Biochemist: Which surface of the target does the binder cover?

Structural biologist: A mostly helical face of a BACK domain-containing protein from hard ticks (Ixodidae), mixing hydrophobic and polar side chains. The structures are models, so every effect on binding is computed rather than measured.

Biochemist: The target sequence is: MHGVLVENVAMLYAAAIKFEAKDLEEFCFRFAMNHLTAVVQTDAFHKLEESAVKSFITKAAVYGAFKY

The starting nanobody, numbered sequentially along its chain, is: QVQLQESGGGLVQAGGSLRLSCAASGGTSSIYFMGWFRQAPGKEREFVAASLVGYGGPYYADSVRGRFTISRDNAKNTVYLEMNSLKPEDTAVYYCAALTSDSYGSYDLEELFFWGQGTQVTVSS

The two are predicted to dock like this:
């Protein structure tokens, strides 16, 4: 159950951006940050288009992932 | 492969209500996302509402929040969209969408979802 979303959340995040689903986008981002090591190793994350990767990194910087 | 069948569309006067249904069938046990999108003539398909199993929500587009309610009957693999206070700008074909464990291999975001055939909702003033 968590594993299915871990495997897929990166693509769901990209879809939420494309379709302007703001609350869903925020949920996907927070979920990914809470499971970051696993999420960045998934096929879904590796298949993200460049704009979605840039969006994710930008949000992660604001979230504080890079402050430490 | 999952198949989605929508029902409940129709013609309604502004201020009225409709309830859409979407039933999933066809040999998958791992539907973790069900939701609704809509497409008006000449416009891009847009998000309306979504339900995730066990992950909080529901989630709504700003244009429908407070007027539409998504709900889910997991025993029937069915999602509903209760649409209240309908406006002419809600006129569109409404598509049911689902994600399963088989979906995560797609690079094309529209191909990521399994889609129903759509149901027309027309709101007259």
């Amino acid at each position: 159950m968590h594993g299915v979303l871990v495997e897929n959340v990166a693509m769901l995040y990209a879809a939420a951006i494309k379709f302007e689903a703001k609350d869903l986008e925020e949920f996907c981002f927070r979920f990914a940050m809470n499971h970051l090591t696993a999420v960045v190793q998934t096929d879904a994350f590796h298949k993200l288009e460049e704009s979605a990767v840039k969006s994710f990194i930008t949000k992660a910087a604001v979230y504080g992932a890079f402050k430490y | 492969q999952v198949q989605l069948q929508e029902s409940g569309g129709g013609l309604v006067q502004a201020g009225g209500s409709l309830r859409l249904s979407c039933a999933a069938s066809g040999g998958t046990s791992s539907i973790y996302f069900m939701g609704w999108f809509r497409q008006a003539p000449g416009k891009e398909r847009e998000f309306v509402a979504a339900s995730l199993v066990g992950y909080g929500g529901p989630y709504y587009a700003d244009s429908v929040r407070g007027r539409f309610t998504i709900s889910r009957d997991n025993a029937k693999n069915t999602v509903y969209l209760e649409m209240n206070s309908l406006k002419p700008e809600d006129t569109a074909v409404y598509y049911c969408a689902a994600l399963t464990s088989d979906s995560y291999g797609s690079y094309d975001l529209e191909e990521l979802f399994f889609w129903g055939q759509g149901t027309q909702v027309t709101v007259s003033s």

Each step alters the best design so far, the parent. What about the binder swaps Tyr55→Met + Tyr59→Trp + Tyr104→Ser + Gly105→Asn?

Structural biologist: In CDR2, Tyr55 rests on the target's His2, Leu5, Phe27 and Phe31, and Tyr59 on Asp23, Leu24 and Phe27. In CDR3, Tyr104 meets the target's Glu7 and Asn8, while Gly105 grazes Lys47. The set is predicted to be severely damaging. No reliable complex emerges, perhaps because so much aromatic packing changes at once.

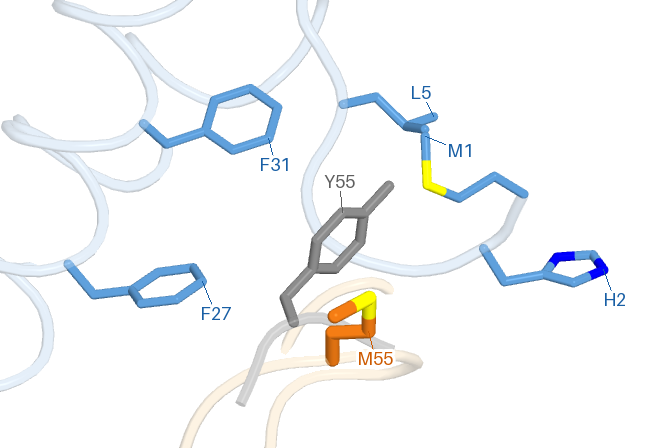
Binder Tyr55→Met near target Leu5, Phe27 and Phe31, with the old side chain gray, the new one orange and target residues blue. Throughout, dashed lines are the polar contacts of just the one model drawn; the text goes by what most predictions agree on, which may be fewer bonds.

Biochemist: And Tyr55→Trp + Tyr104→Thr + Gly105→Asp + Tyr107→Gln?

Structural biologist: This revisits three of those sites and adds Tyr107, which lies against the target's Lys47. It is expected to hurt badly. The binder's placement becomes uncertain, so no single swap can be blamed.

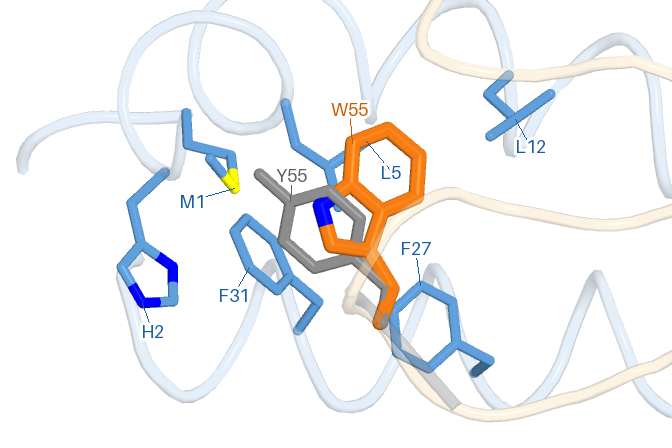
Tyr55→Trp, overlaid on the parent's pose, near target Leu5, Phe27 and Phe31.

Biochemist: What does Tyr32→Trp + Phe113→Tyr do?

Structural biologist: CDR1's Tyr32 covers the target's Val4, Leu5 and Asn8, and CDR3's Phe113 covers Ala15. The pair is far inferior by the score, with no dependable docking. Added bulk or a hydroxyl beside alanine might fit poorly.

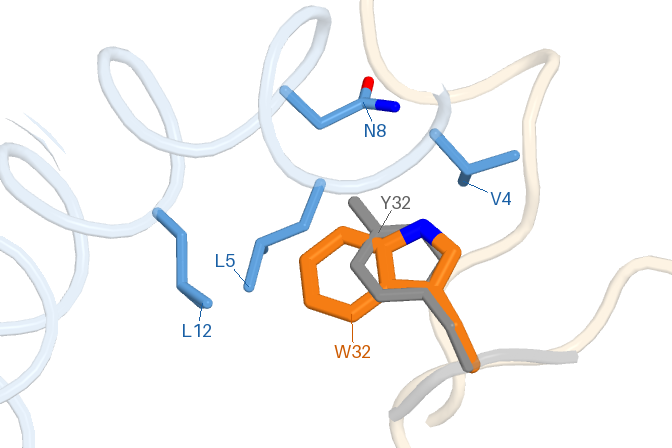
Tyr32→Trp, overlaid on the parent's pose, near target Val4, Leu5 and Asn8.

Biochemist: How about Tyr32→Phe + Tyr59→Phe?

Structural biologist: These remove hydroxyls from the rings over the target's Leu5 and Leu24 patches. The change is predicted to be strongly advantageous and becomes the parent. Both rings keep their partners, and Phe32 also reaches Met11. The binder's Tyr104 gains hydrogen bonds to Asn8 and the Glu7 backbone, plus contact with Ala44, though Leu109 leaves Ala15. Plain rings probably sit more easily on these greasy patches, but the swaps share the credit.

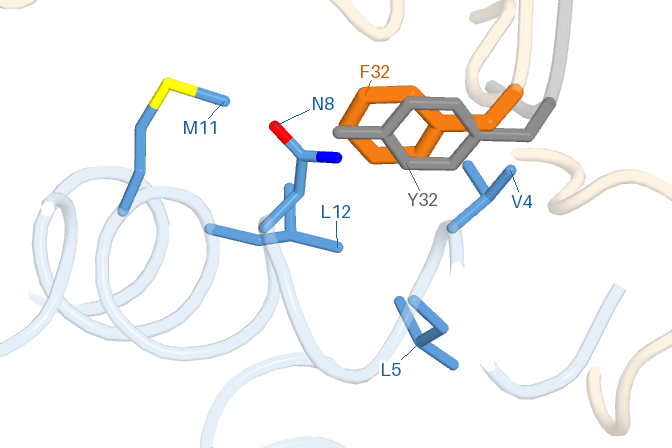
Tyr32→Phe near target Val4, Leu5, Asn8 and Met11.

Biochemist: From that parent, Phe32→Arg + Leu99→Ala + Tyr104→Thr + Tyr107→Ser?

Structural biologist: Phe32, Leu99 and Tyr104 all touch the target's Met11, while Tyr107 now only skims Glu49. By the score, this is much inferior. Arg32 retains only Val4, Ala99 hardly reaches the target, and Thr104 loses the hydrogen bonds. Stripping so much cover from Met11 and its neighbors is a plausible cause.

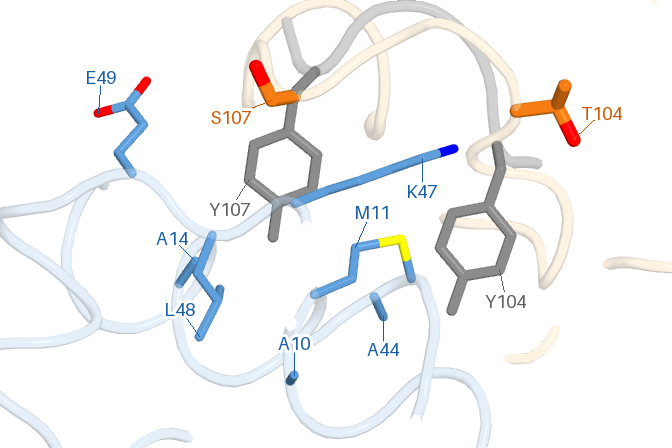
Tyr104→Thr + Tyr107→Ser near target Met11, Ala44, Lys47 and Glu49.

Biochemist: What about Phe33→His + Tyr55→Asp + Phe59→Ile + Tyr107→Asn?

Structural biologist: On the target, Phe33 contacts Leu12, Tyr55 contacts Leu5 and Phe31, Phe59 spans Asp23, Leu24 and Phe27, and Tyr107 brushes Glu49. Heavy damage is predicted, and the model finds no convincing arrangement. Polar groups facing leucines would likely shed water with little in return.

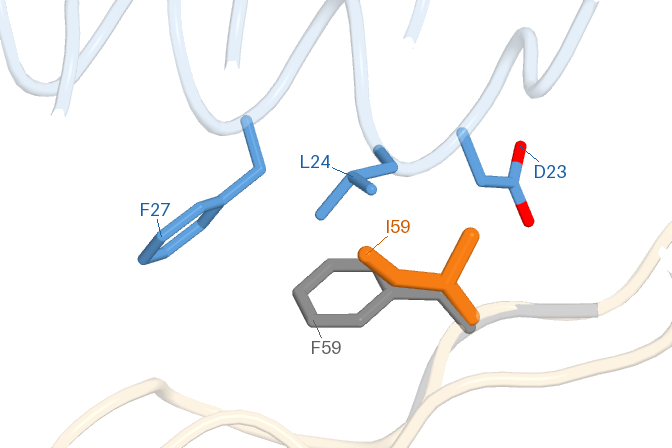
Phe59→Ile, overlaid on the parent's pose, near target Asp23, Leu24 and Phe27.

Biochemist: And Phe32→Leu + Leu52→Tyr + Phe59→Ser + Glu110→Gln?

Structural biologist: Besides the rings over the target's Leu5 and Leu24, this alters Leu52, which bridges Leu12 and Phe27, and Glu110, beside Phe19. It is expected to hurt greatly. The binding mode is unresolved, possibly because both rings are lost.

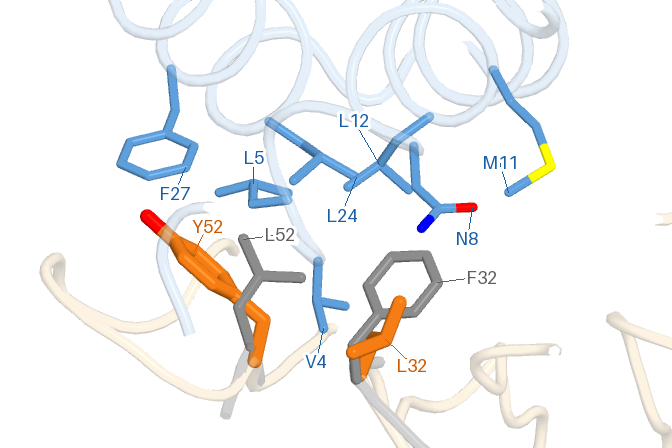
Phe32→Leu + Leu52→Tyr, overlaid on the parent's pose, near target Leu5, Leu12 and Phe27.

Biochemist: What follows from Gly56→Ala + Thr100→Asn + Leu112→Val + Phe113→Tyr?

Structural biologist: Gly56 and Thr100 lightly touch the target's Phe27 and Asn8 respectively, while Leu112 sits on Met11 and Phe113 on Ala15. The combination is far inferior by the score and has no trustworthy pose. Tyr113 recurs from an earlier setback, but again in company.

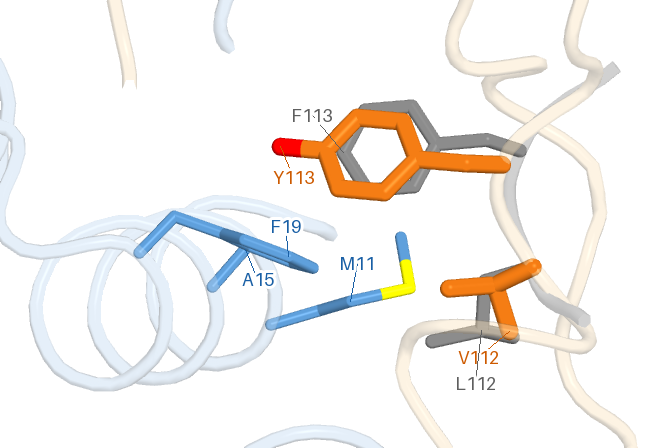
Phe113→Tyr + Leu112→Val near target Met11, Ala15 and Phe19.

Biochemist: How does Phe33→Asp + Tyr55→Arg + Tyr104→Asn + Leu112→Ile fare?

Structural biologist: The old residues cover the target's Leu12, Leu5, Asn8 and Met11 respectively. The swaps are predicted to be very damaging. Docking is again uncertain, and charges facing nonpolar surface are a likely burden.

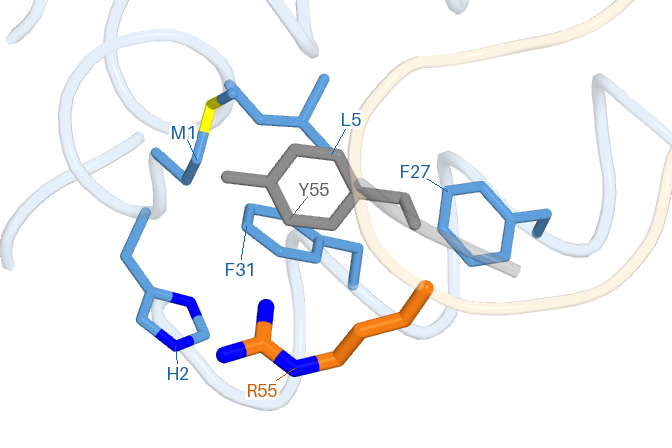
Tyr55→Arg, overlaid on the parent's pose, near target Leu5, Phe27 and Phe31.

Biochemist: And Leu52→Ala + Ser101→Met + Tyr104→Phe + Tyr107→Lys?

Structural biologist: Leu52 links the target's Leu12 and Phe27, Ser101 grazes Val4 and Asn8, Tyr104 bonds to Glu7 and Asn8, and Tyr107 skims Glu49. Together they are expected to hurt substantially. Met101 reaches Val4 and Lys107 brushes Met11, but Ala52 has no lasting contact and Phe104 keeps only packing against Asn8. The losses apparently outweigh the gains.

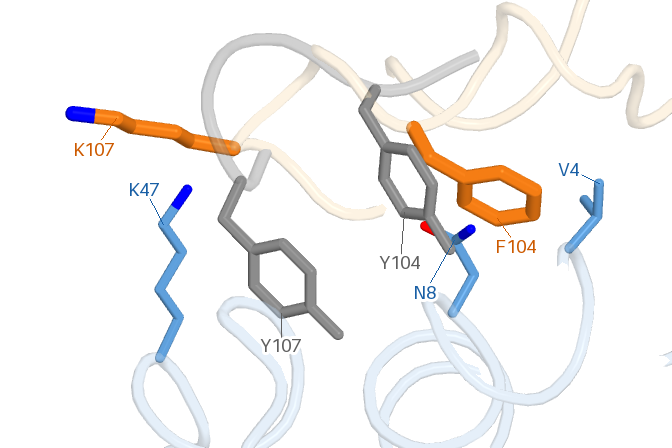
Tyr104→Phe + Tyr107→Lys near target Val4, Asn8 and Lys47, with the parent overlaid on the new pose.

Biochemist: What about Phe59→Tyr + Leu112→Gln?

Structural biologist: Phe59 lies across the target's Asp23, Leu24 and Phe27, and Leu112 against Met11. A large drop makes this inferior by the score. Both replacements keep those partners, while the binder's Tyr104 loses its hydrogen bonds and Ala44 contact. Added polarity may cost something, but the contacts leave the cause unclear.

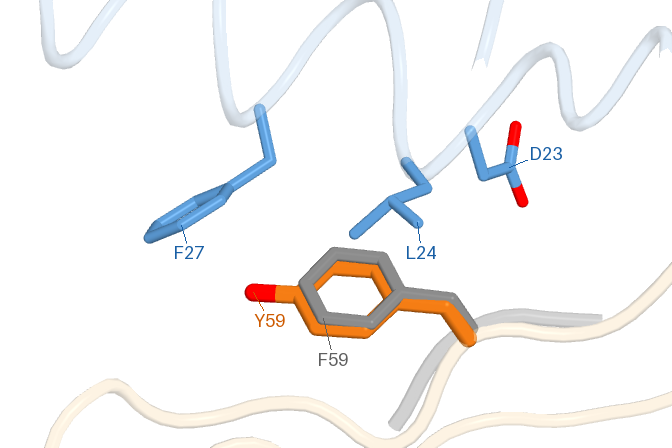
Phe59→Tyr near target Asp23, Leu24 and Phe27.

Biochemist: And Phe59→Tyr + Tyr104→Thr?

Structural biologist: This changes the same ring, along with the tyrosine bonded to the target's Glu7 and Asn8. Severe damage is predicted, with no credible complex. Both reversions to Tyr59 fare poorly, which hints at a preference for phenylalanine without isolating it.

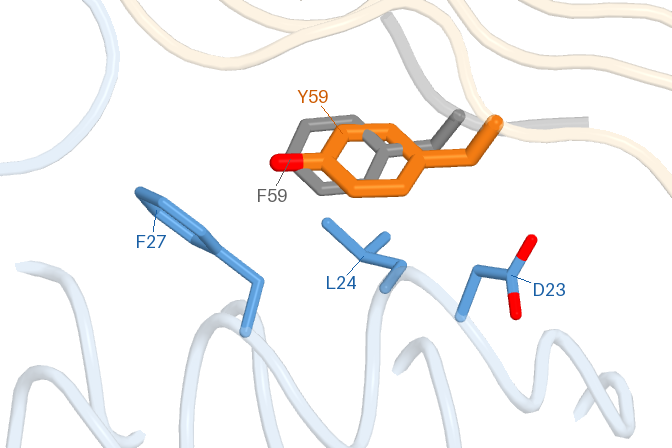
Phe59→Tyr beside target Asp23, Leu24 and Phe27.

Biochemist: What does Tyr107→Ile + Leu112→Lys do?

Structural biologist: Tyr107 scarcely meets the target's Glu49, and Leu112 leans on Met11. The pair is predicted to be tolerated, with essentially no change, so the parent stays. Ile107 makes no persistent contact, Lys112 still meets Met11, perhaps through its hydrocarbon stem, and the binder's Ser101 settles against Val4. Tyr104 loses its hydrogen bonds here too, so they seem dispensable.

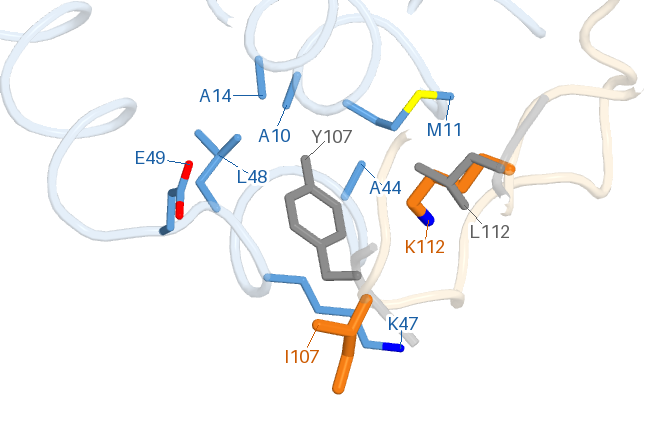
Tyr107→Ile + Leu112→Lys near target Met11, Lys47 and Glu49.

Biochemist: How about Leu99→Ala + Ser101→Ala + Ser103→Asp + Leu112→Phe?

Structural biologist: Within CDR3, both leucines touch the target's Met11, Ser101 grazes Val4 and Asn8, and Ser103 has no stable partner. This is expected to help clearly, and it becomes the parent. Phe112 spans Met11 and Leu12, Ala101 rests on Val4, and Ala99 and Asp103 make no sustained contact. Elsewhere, the binder's Arg45 gains Phe19, Leu109 gains Met11, and the Gly105 backbone hydrogen-bonds to Lys47, while Tyr104 lets go of Glu7 and Asn8. Shrinking residue 99 may make room for the new ring, though no swap is tested alone.

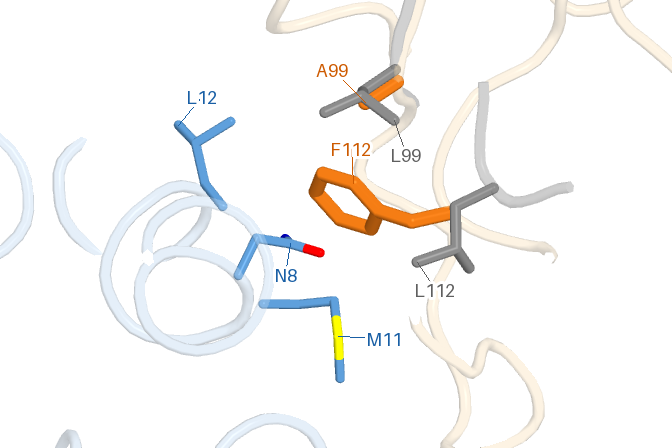
Leu112→Phe + Leu99→Ala near target Asn8, Met11 and Leu12.

Biochemist: From there, Phe32→Trp + Phe33→Leu + Gly56→Phe + Leu109→Phe?

Structural biologist: On the target, Phe32 covers Val4, Leu5 and Asn8, Phe33 covers Leu12, Gly56 brushes Phe27, and Leu109 meets Met11, Ala14 and Ala15. The result is markedly inferior by the score. Trp32 adds Leu12, which Leu33 retains, Phe56 reaches His2, Leu5 and Phe27, and Phe109 shifts to Ala15 and Phe19. However, the binder's Leu52 loses Leu12 and Phe27, and Tyr55 loses a hydrogen bond to the Met1 backbone. The bigger rings may crowd out established packing.

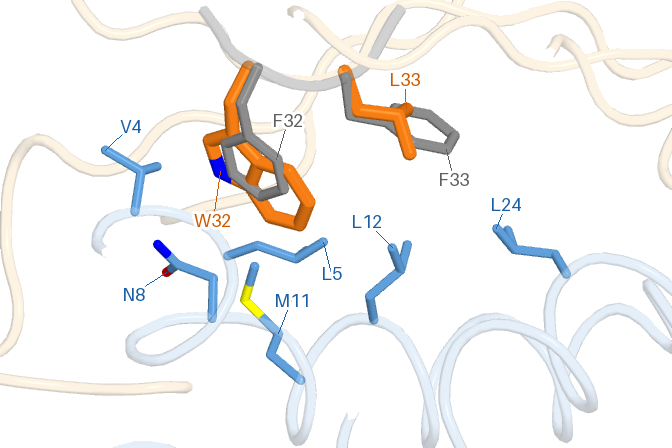
Phe32→Trp + Phe33→Leu near target Val4, Leu5, Asn8 and Leu12.

Biochemist: And Tyr55→Trp + Tyr104→His?

Structural biologist: Tyr55 now hydrogen-bonds to the target's backbone at Met1 and His2 and lies against Met1, Leu5, Phe27 and Phe31, while Tyr104 just grazes Asp43. The pair is predicted to be plainly damaging. Trp55 keeps the packing without those bonds, His104 has no lasting partner, and the binder's Arg45 and Phe113 leave Phe19, although Tyr107 gains Lys47. The missing bonds and reduced cover on Phe19 could both contribute.

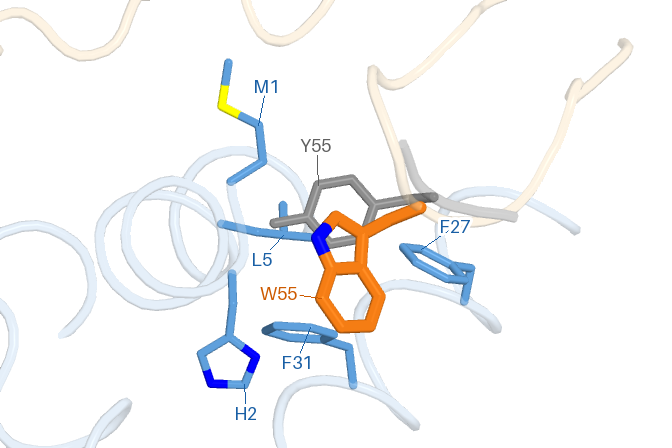
Tyr55→Trp near target Met1, His2, Leu5, Phe27 and Phe31.

Biochemist: Which design is best overall?

Structural biologist: The one carrying Tyr32→Phe + Tyr59→Phe + Leu99→Ala + Ser101→Ala + Ser103→Asp + Leu112→Phe. It is far superior to the start by the score, with a confidently modeled interface.

Its sequence is: QVQLQESGGGLVQAGGSLRLSCAASGGTSSIFFMGWFRQAPGKEREFVAASLVGYGGPFYADSVRGRFTISRDNAKNTVYLEMNSLKPEDTAVYYCAAATADDYGSYDLEEFFFWGQGTQVTVSS

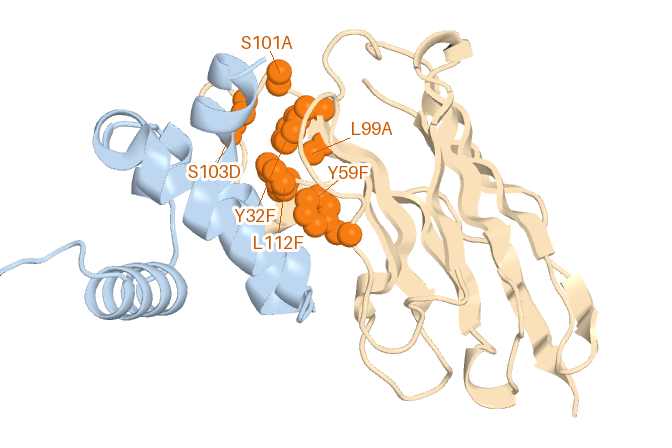
The final complex, with the target pale blue, the binder pale orange and side chains that differ from the start as orange spheres.

Biochemist: So what does this target want from a binder?

Structural biologist: The predictions favor closely fitted hydrophobic cover. That means binder phenylalanines at 32 over the target's Val4 and Leu5, at 33 over Leu12, at 59 over Leu24 and Phe27, and at 112 over Met11 and Leu12, with alanines at 99 and 101. Leu52 bridges Leu12 and Phe27, Leu109 and Phe113 cover Ala15, and framework aromatics at 37, 47 and 115 surround Phe19.

The favored polar contacts are Tyr55's hydrogen bonds to the target's N-terminal backbone, Arg65's salt bridge to Asp23, and Gly105's backbone bond to Lys47. Position 107 looks permissive, and 112 can accept lysine. Though the evidence comes from combined swaps, the predictions argue against charges at 32, 33 or 55, shrinking Leu52, losing the ring at 59, and crowding the interface with larger aromatics at 32, 55 or 56.